The starting design was a 120-residue nanobody that sat against strands and loops of the putative mRNA interferase YoeB from Caballeronia, using all three CDRs and part of its framework.

Target sequence: MMARGVKFLMPSWSDYHQWRGSDAKIFEKLTGLINECCRSPFTGTGKPEPLKRERAWSRRIDDRNRLVYGVTDDHLVIVRCRGHYADT

Starting nanobody: QVQLVESGGGLVQAGGSLRLSCAASGFTLSNGLMAWFRRAPGKEREFVAYIGLRTGSTEYTDSVKGRFTISRDHAKNTVSLQMNSLRPEDTAVYYCAKGWLEGGKYYIYWGQGTRVTVSA

Here is the predicted structure of the unmutated complex.
């Protein structure tokens, strides 16, 4: 399994630090999902799925929050890690 | 304009083989990740395989390991999926996708799909 680095797009960096400071359970879940995605970006916990507008991938943090991410050759790209897109 | 076009689908008997191709236009296959997903009737798209375009690294979903091989051809600007020992459960529309990062934004593009039907 190829190791991937992590890149945060600017909105997600702020959300990541807000979770770190405000909600230990969400932060623990988020960091666990990020680590799992680096090893196995398309299978695993949190129901990995493409968003219907097909702009990125998604895993469930909790009822209200999703990890939205992209995958490149050598990086996991964190697009967003707070909030839930209405994907109907 | 950026496009991904799949080809090579068709009807095949169980145990047979097909080779799918995904041709890229409007960009070069020099970086990022190319993947195949499939959608069986009444189901969501599921991951099949990916290849890193720079490194050549590959991963496969468990149900296709040992039967499917993903490969890249930089000169032809294509990615292929060789599917051997096909089973009826492999029946699906197969889509290729490319993901990459450019200018601080993540992009993913999908092809329109090619249909594979595996008869018992």
């Amino acid at each position: 399994m190829m190791a991937r680095g992590v890149k945060f797009l600017m909105p997600s960096w702020s959300d990541y630090h807000q979770w770190r400071g405000s909600d230990a359970k969400i932060f623990e879940k988020l960091t666990g999902l990020i680590n799992e995605c680096c090893r196995s970006p398309f299978t695993g916990t949190g129901k990995p799925e493409p968003l219907k507008r097909e702009r990125a991938w998604s895993r469930r943090i909790d009822d209200r929050n999703r990890l939205v991410y992209g995958v490149t050759d050598d990086h996991l790209v964190i697009v967003r890690c707070r909030g839930h897109y209405a994907d109907t | 304009q950026v496009q991904l076009v799949e080809s090579g689908g068709g009807l095949v008997q169980a145990g047979g083989s097909l080779r799918l191709s995904c041709a890229a236009s409007g960009f070069t296959l020099s970086n990022g990740l190319m993947a195949w997903f499939r959608r069986a009737p009444g189901k969501e798209r599921e991951f099949v395989a990916y290849i890193g375009l720079r490194t050549g690294s590959t991963e496969y979903t468990d149900s296709v390991k040992g039967r499917f091989t993903i490969s890249r051809d930089h000169a032809k600007n294509t990615v292929s999926l060789q599917m051997n020992s096909l089973r009826p459960e492999d029946t699906a529309v197969y889509y290729c996708a490319k993901g990459w990062l450019e200018g601080g934004k993540y992009y993913i593009y999908w092809g329109q799909g090619t249909r594979v039907t595996v008869s018992a």

Numbering is sequential along each chain and follows no antibody scheme. The binder's L33, F37, F47 and Y50 gathered around target F42, while CDR2 met target D73 and D74. In CDR3, L101, Y106 and I108 lay against the target's strands, and framework W110 rested on target W57. All structures and binding effects here were computed, not measured.

The first mutant, G52→H, replaced a CDR2 glycine that only grazed target D73. It was predicted to impair binding severely. No reliable pose emerged, so crowding by the histidine ring was only a possible explanation.

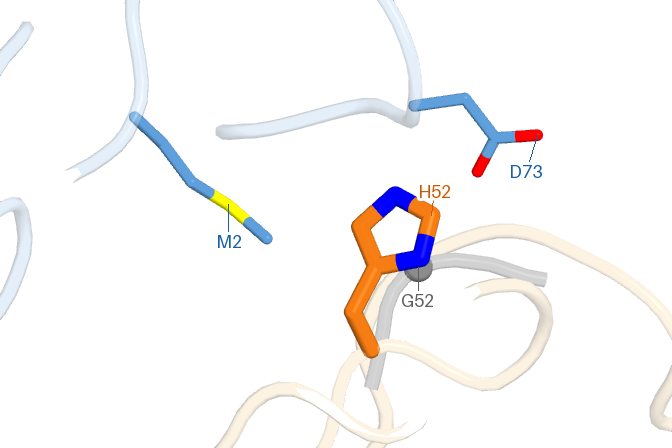
G52→H near target M2 and D73, with the old side chain in gray, the new one in orange and target residues in blue. Here and below, any dashes link polar atoms that lie close in one sampled model; the discussion ignores those that don't recur across predictions.

Y50→F removed the hydroxyl from a tyrosine that hydrogen-bonded to target R4 and lay against P41 and F42. The mutant underperformed the starting design in silico and could not be placed with confidence. Since phenylalanine keeps the ring, the hydroxyl probably mattered.

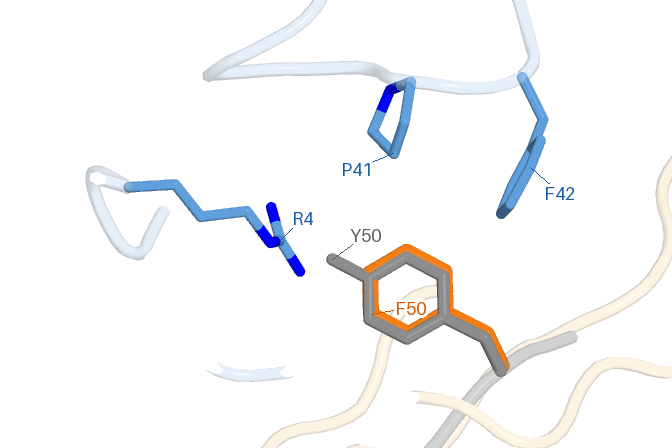
Y50→F with target R4, P41 and F42.

G52→N/L53→K changed two neighbors of target D73: the glycine brushed it, and the leucine bonded to it through the binder's backbone. Predicted binding was about unchanged, and the starting design stayed. K53 kept the backbone bond and N52 hydrogen-bonded to the backbone of D73, but binder R54 and T55 lost their hydrogen bonds to that aspartate. Gains and losses may have cancelled.

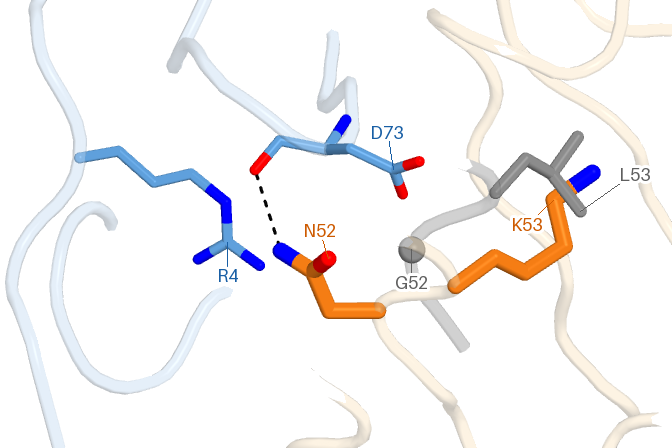
G52→N/L53→K with target R4 and D73.

In T55→S/G99→M, the threonine had hydrogen-bonded to and pressed against target D73, while the CDR3 glycine had scarcely reached target V71. The pair was predicted to improve binding and became the running best. S55 kept the hydrogen bonds, M99 settled against target F42, and binder E44 gained a salt bridge to target K47. Methionine plausibly filled hydrophobic space, though neither mutation was tested alone.

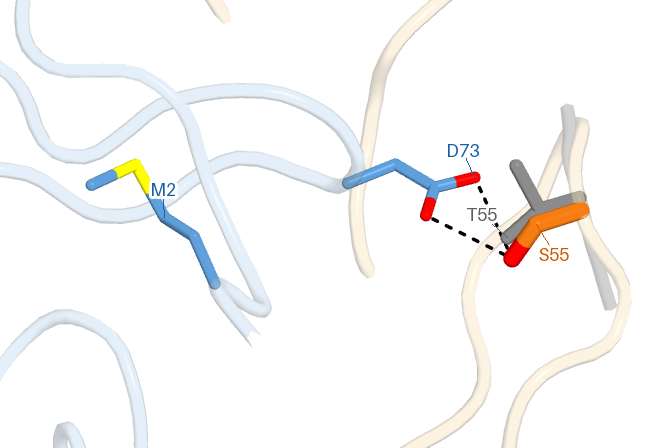
The T55→S mutation with target M2 and D73.

G32→A added a methyl group to a CDR1 residue at the fringe of target D73. This mutant outperformed the running best in silico and was carried forward. A32 still made little contact, but neighboring L33 now leaned on D73, and the binder's E44 salt bridge disappeared. Alanine, being less flexible than glycine, may have steadied the loop.

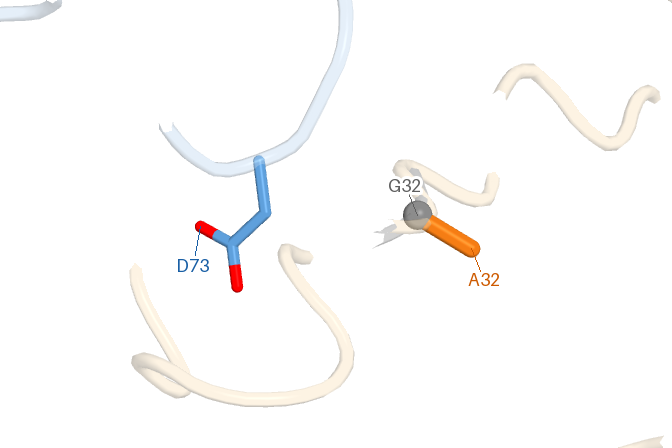
G32→A beside target D73.

G52→N, this time alone, revisited the glycine that skimmed target D73. Predicted binding fell sharply, and no dependable pose was found. This position seemed to accept a side chain only in some settings: the earlier, neutral mutant also carried K53 and lacked the mutations adopted since.

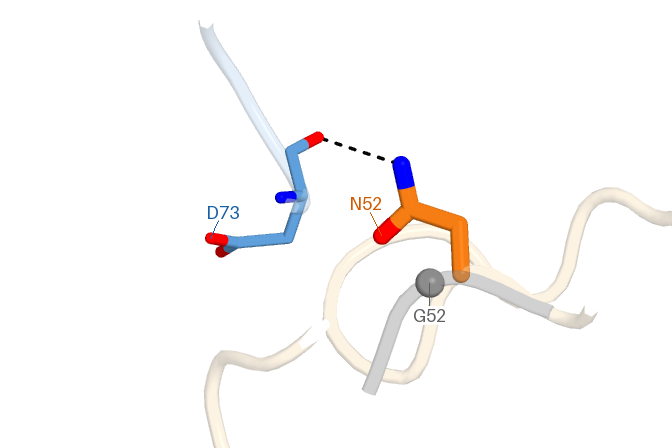
G52→N beside target D73.

A32→H put a ring where alanine had hardly touched target D73. It was predicted to impair binding. Histidine added no real contact, while farther away binder I108 lost a backbone hydrogen bond to target R55 and binder W110 left target P50. The extra bulk may have shifted how the nanobody sat.

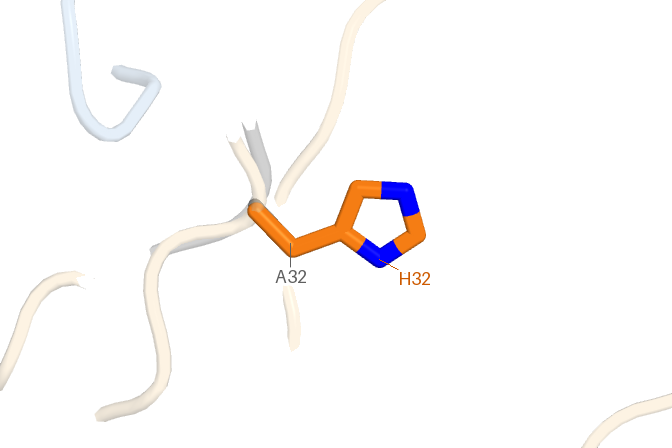
A32→H, with no target residue near enough to draw.

Y50→H/Y106→F altered two tyrosines. Y50 had engaged target R4, P41 and F42; Y106 had covered target A56, G70, V71 and T72 and hydrogen-bonded to the V71 backbone. The mutant underperformed by a wide margin in silico. Both hydrogen bonds vanished, along with packing on P41 and A56, and binder I108 and W110 also lost contacts. The hydroxyls probably helped anchor the rings, although the two effects could not be separated.

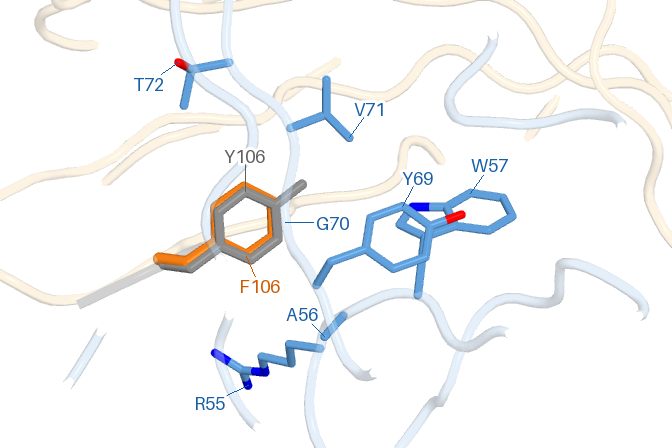
The Y106→F mutation with target R55 to W57 and Y69 to T72.

I108→Q replaced an isoleucine that lay on target R55 and W57 and bonded to R55 through its own backbone. The mutation was predicted to improve binding and joined the running best. Glutamine kept the R55 contacts, reached target A56 and hydrogen-bonded to W57, while binder Y109 came to rest on R55. Its methylenes and amide tip apparently suited a site offering both packing and a polar partner.

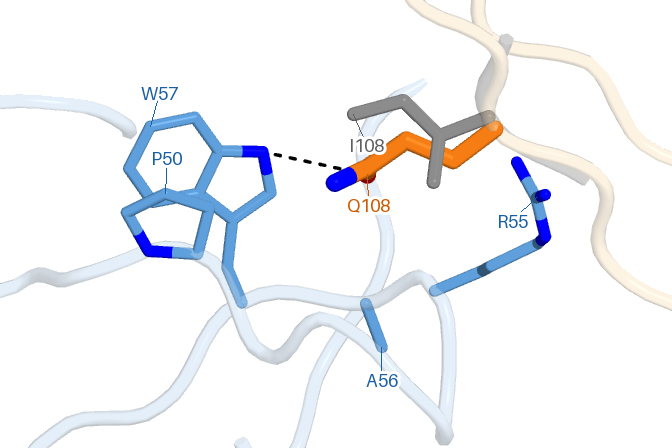
I108→Q among target P50, R55, A56 and W57.

A32→S gave a hydroxyl to the alanine on the edge of target D73. It made no appreciable difference in silico, so alanine stayed. Serine remained just as peripheral, though binder Y106 gained contact with target V77. Small size seemed more important here than polarity.

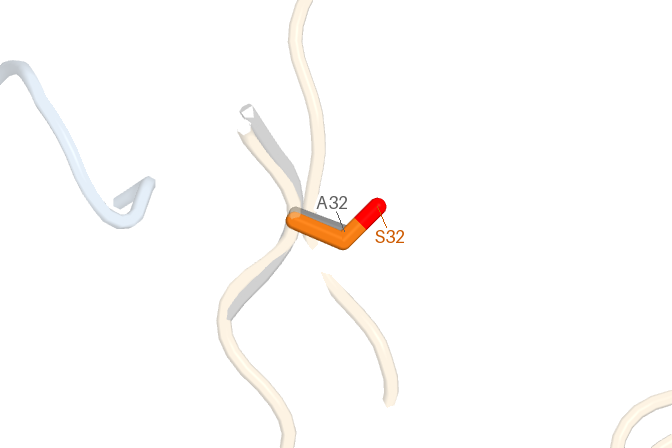
A32→S, with no target residue within drawing range.

M99→S/Q108→Y exchanged the methionine on target F42 and the glutamine that met target R55, A56 and W57. Together they were predicted to impair binding greatly. S99 hydrogen-bonded to the backbone of target V71 but gave up F42, and Y108 held only R55. Binder L33, Y106 and W110 also shed contacts. Lost hydrophobic cover, an oversized ring at 108, or both could have been responsible.

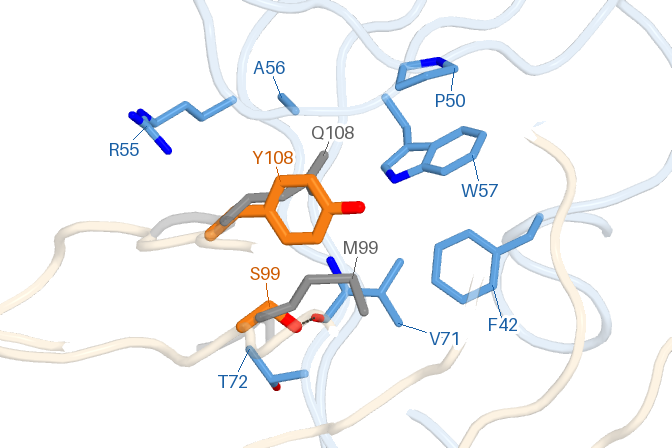
M99→S/Q108→Y with target residues including F42, R55, W57 and V71.

Y106→R replaced the ring that spanned target A56 and G70 to T72 and bonded to the V71 backbone. In silico, it underperformed the running best. Arginine instead hydrogen-bonded to the backbone of target E54 and R55 and touched V79, while binder Q108 lost its bonds to R55 and W57. The new polar contacts apparently could not replace a flat ring lying across the strands.

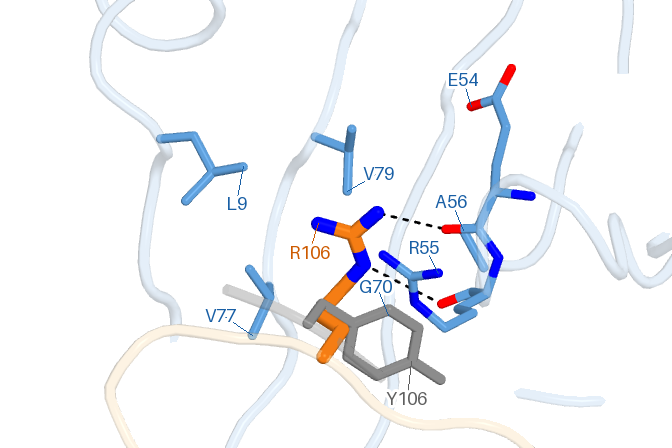
Y106→R with target residues including E54, R55, A56 and V79.

Y109→N shortened a CDR3 residue that leaned on target R55. Predicted binding held level, and the mutation was not kept. Asparagine hydrogen-bonded to R55, suggesting an even trade of packing for a polar contact.

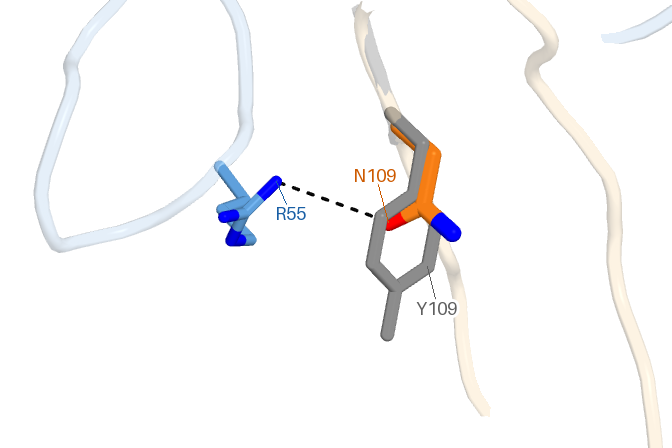
Y109→N beside target R55.

L53→E introduced a negative charge where leucine had met target D73 only through the binder's backbone. The mutant roughly matched the running best in silico without replacing it. That bond persisted, which probably explained why the side chain mattered little.

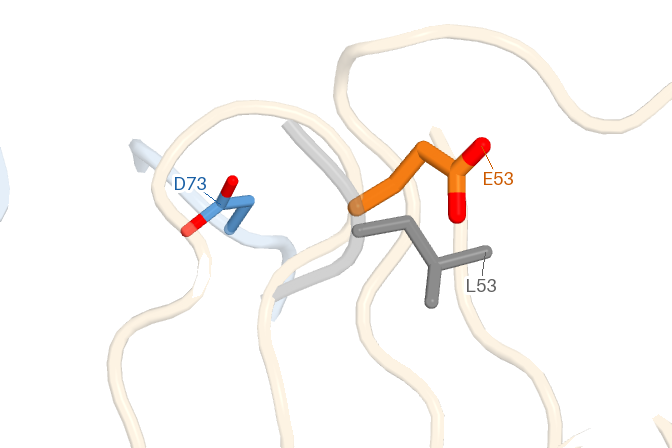
L53→E beside target D73.

G104→M enlarged a CDR3 glycine that just brushed target L9. The computed outcome was essentially the same, and glycine was retained. Methionine only skirted target F8 and L9, presumably burying too little surface to help.

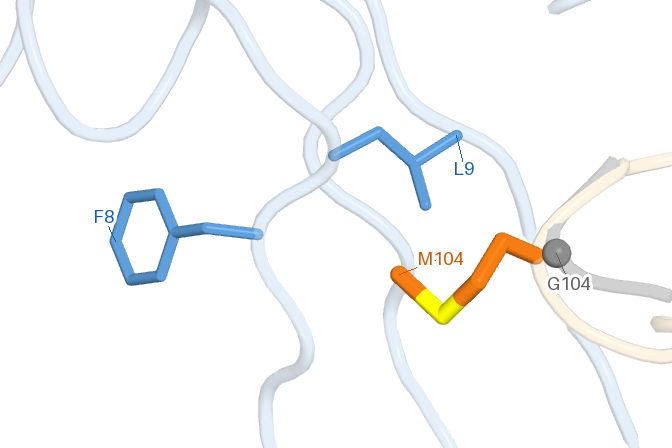
G104→M near target F8 and L9.

In R54→K/Q108→L, the arginine had formed a salt bridge with target D74 and a backbone bond to D73, and the glutamine had contacted target R55, A56 and W57. Predicted binding hardly moved, and neither mutation was adopted. K54 kept the backbone bond but lost the salt bridge. L108 packed against W57 in place of hydrogen-bonding to it, and binder Y109 left R55. Leucine thus looked workable at 108, although opposing effects could have been hidden within the pair.

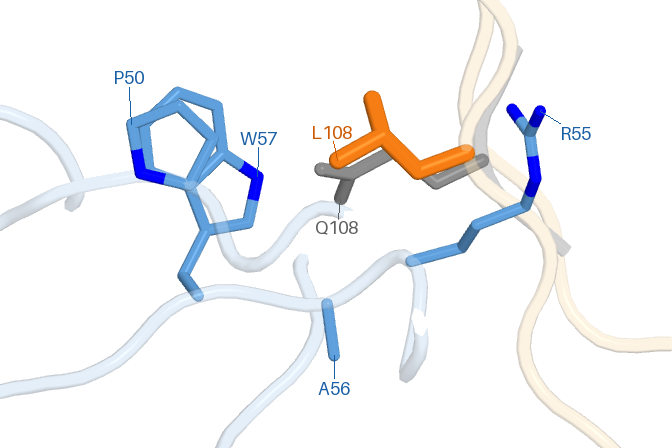
The Q108→L mutation among target P50, R55, A56 and W57.

S55→R replaced the serine that hydrogen-bonded to target D73 through both backbone and side chain. It was predicted to leave binding about as it was, so serine remained. Arginine formed a salt bridge with D73 but also approached target R4, where repulsion between like charges may have offset the gain.

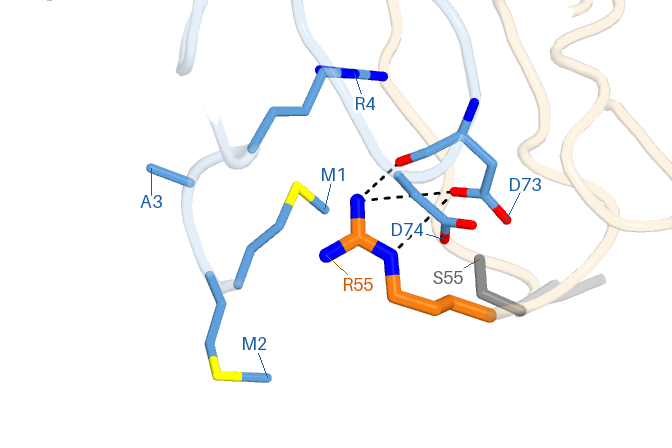
S55→R with target M1 to R4, D73 and D74.

The best design overall carried G32→A/T55→S/G99→M/I108→Q and far outperformed the starting nanobody in silico, with a confidently predicted interface.

Final nanobody: QVQLVESGGGLVQAGGSLRLSCAASGFTLSNALMAWFRRAPGKEREFVAYIGLRSGSTEYTDSVKGRFTISRDHAKNTVSLQMNSLRPEDTAVYYCAKMWLEGGKYYQYWGQGTRVTVSA

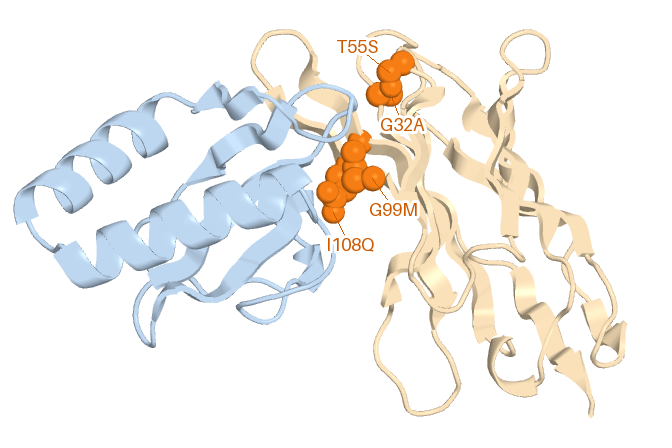
The final complex, with the target in pale blue, the binder in pale orange and the side chains that differ from the start as orange spheres.

Taken together, the predictions favored a binder that engaged three parts of this target. Around target F42, they favored hydrophobic side chains at binder positions 33, 37, 47 and 99, plus a tyrosine at 50 whose hydroxyl reached target R4. At the target's D73 loop, they favored backbone hydrogen bonds from binder positions 31 and 53 to 55, supported by a small residue, alanine or serine, at 32 and most safely by glycine at 52. The side chains at 53 to 55 had more freedom, as did those at 104 and 109.

Along the target's strands, the predictions favored tyrosine at binder position 106, bonded to the backbone of target V71, and glutamine, or perhaps leucine, at 108 against target R55 to W57, with binder F37 and W110 also covering W57. They argued against histidine at 32 or 52, against replacing Y50 or Y106, and against pairing serine at 99 with tyrosine at 108.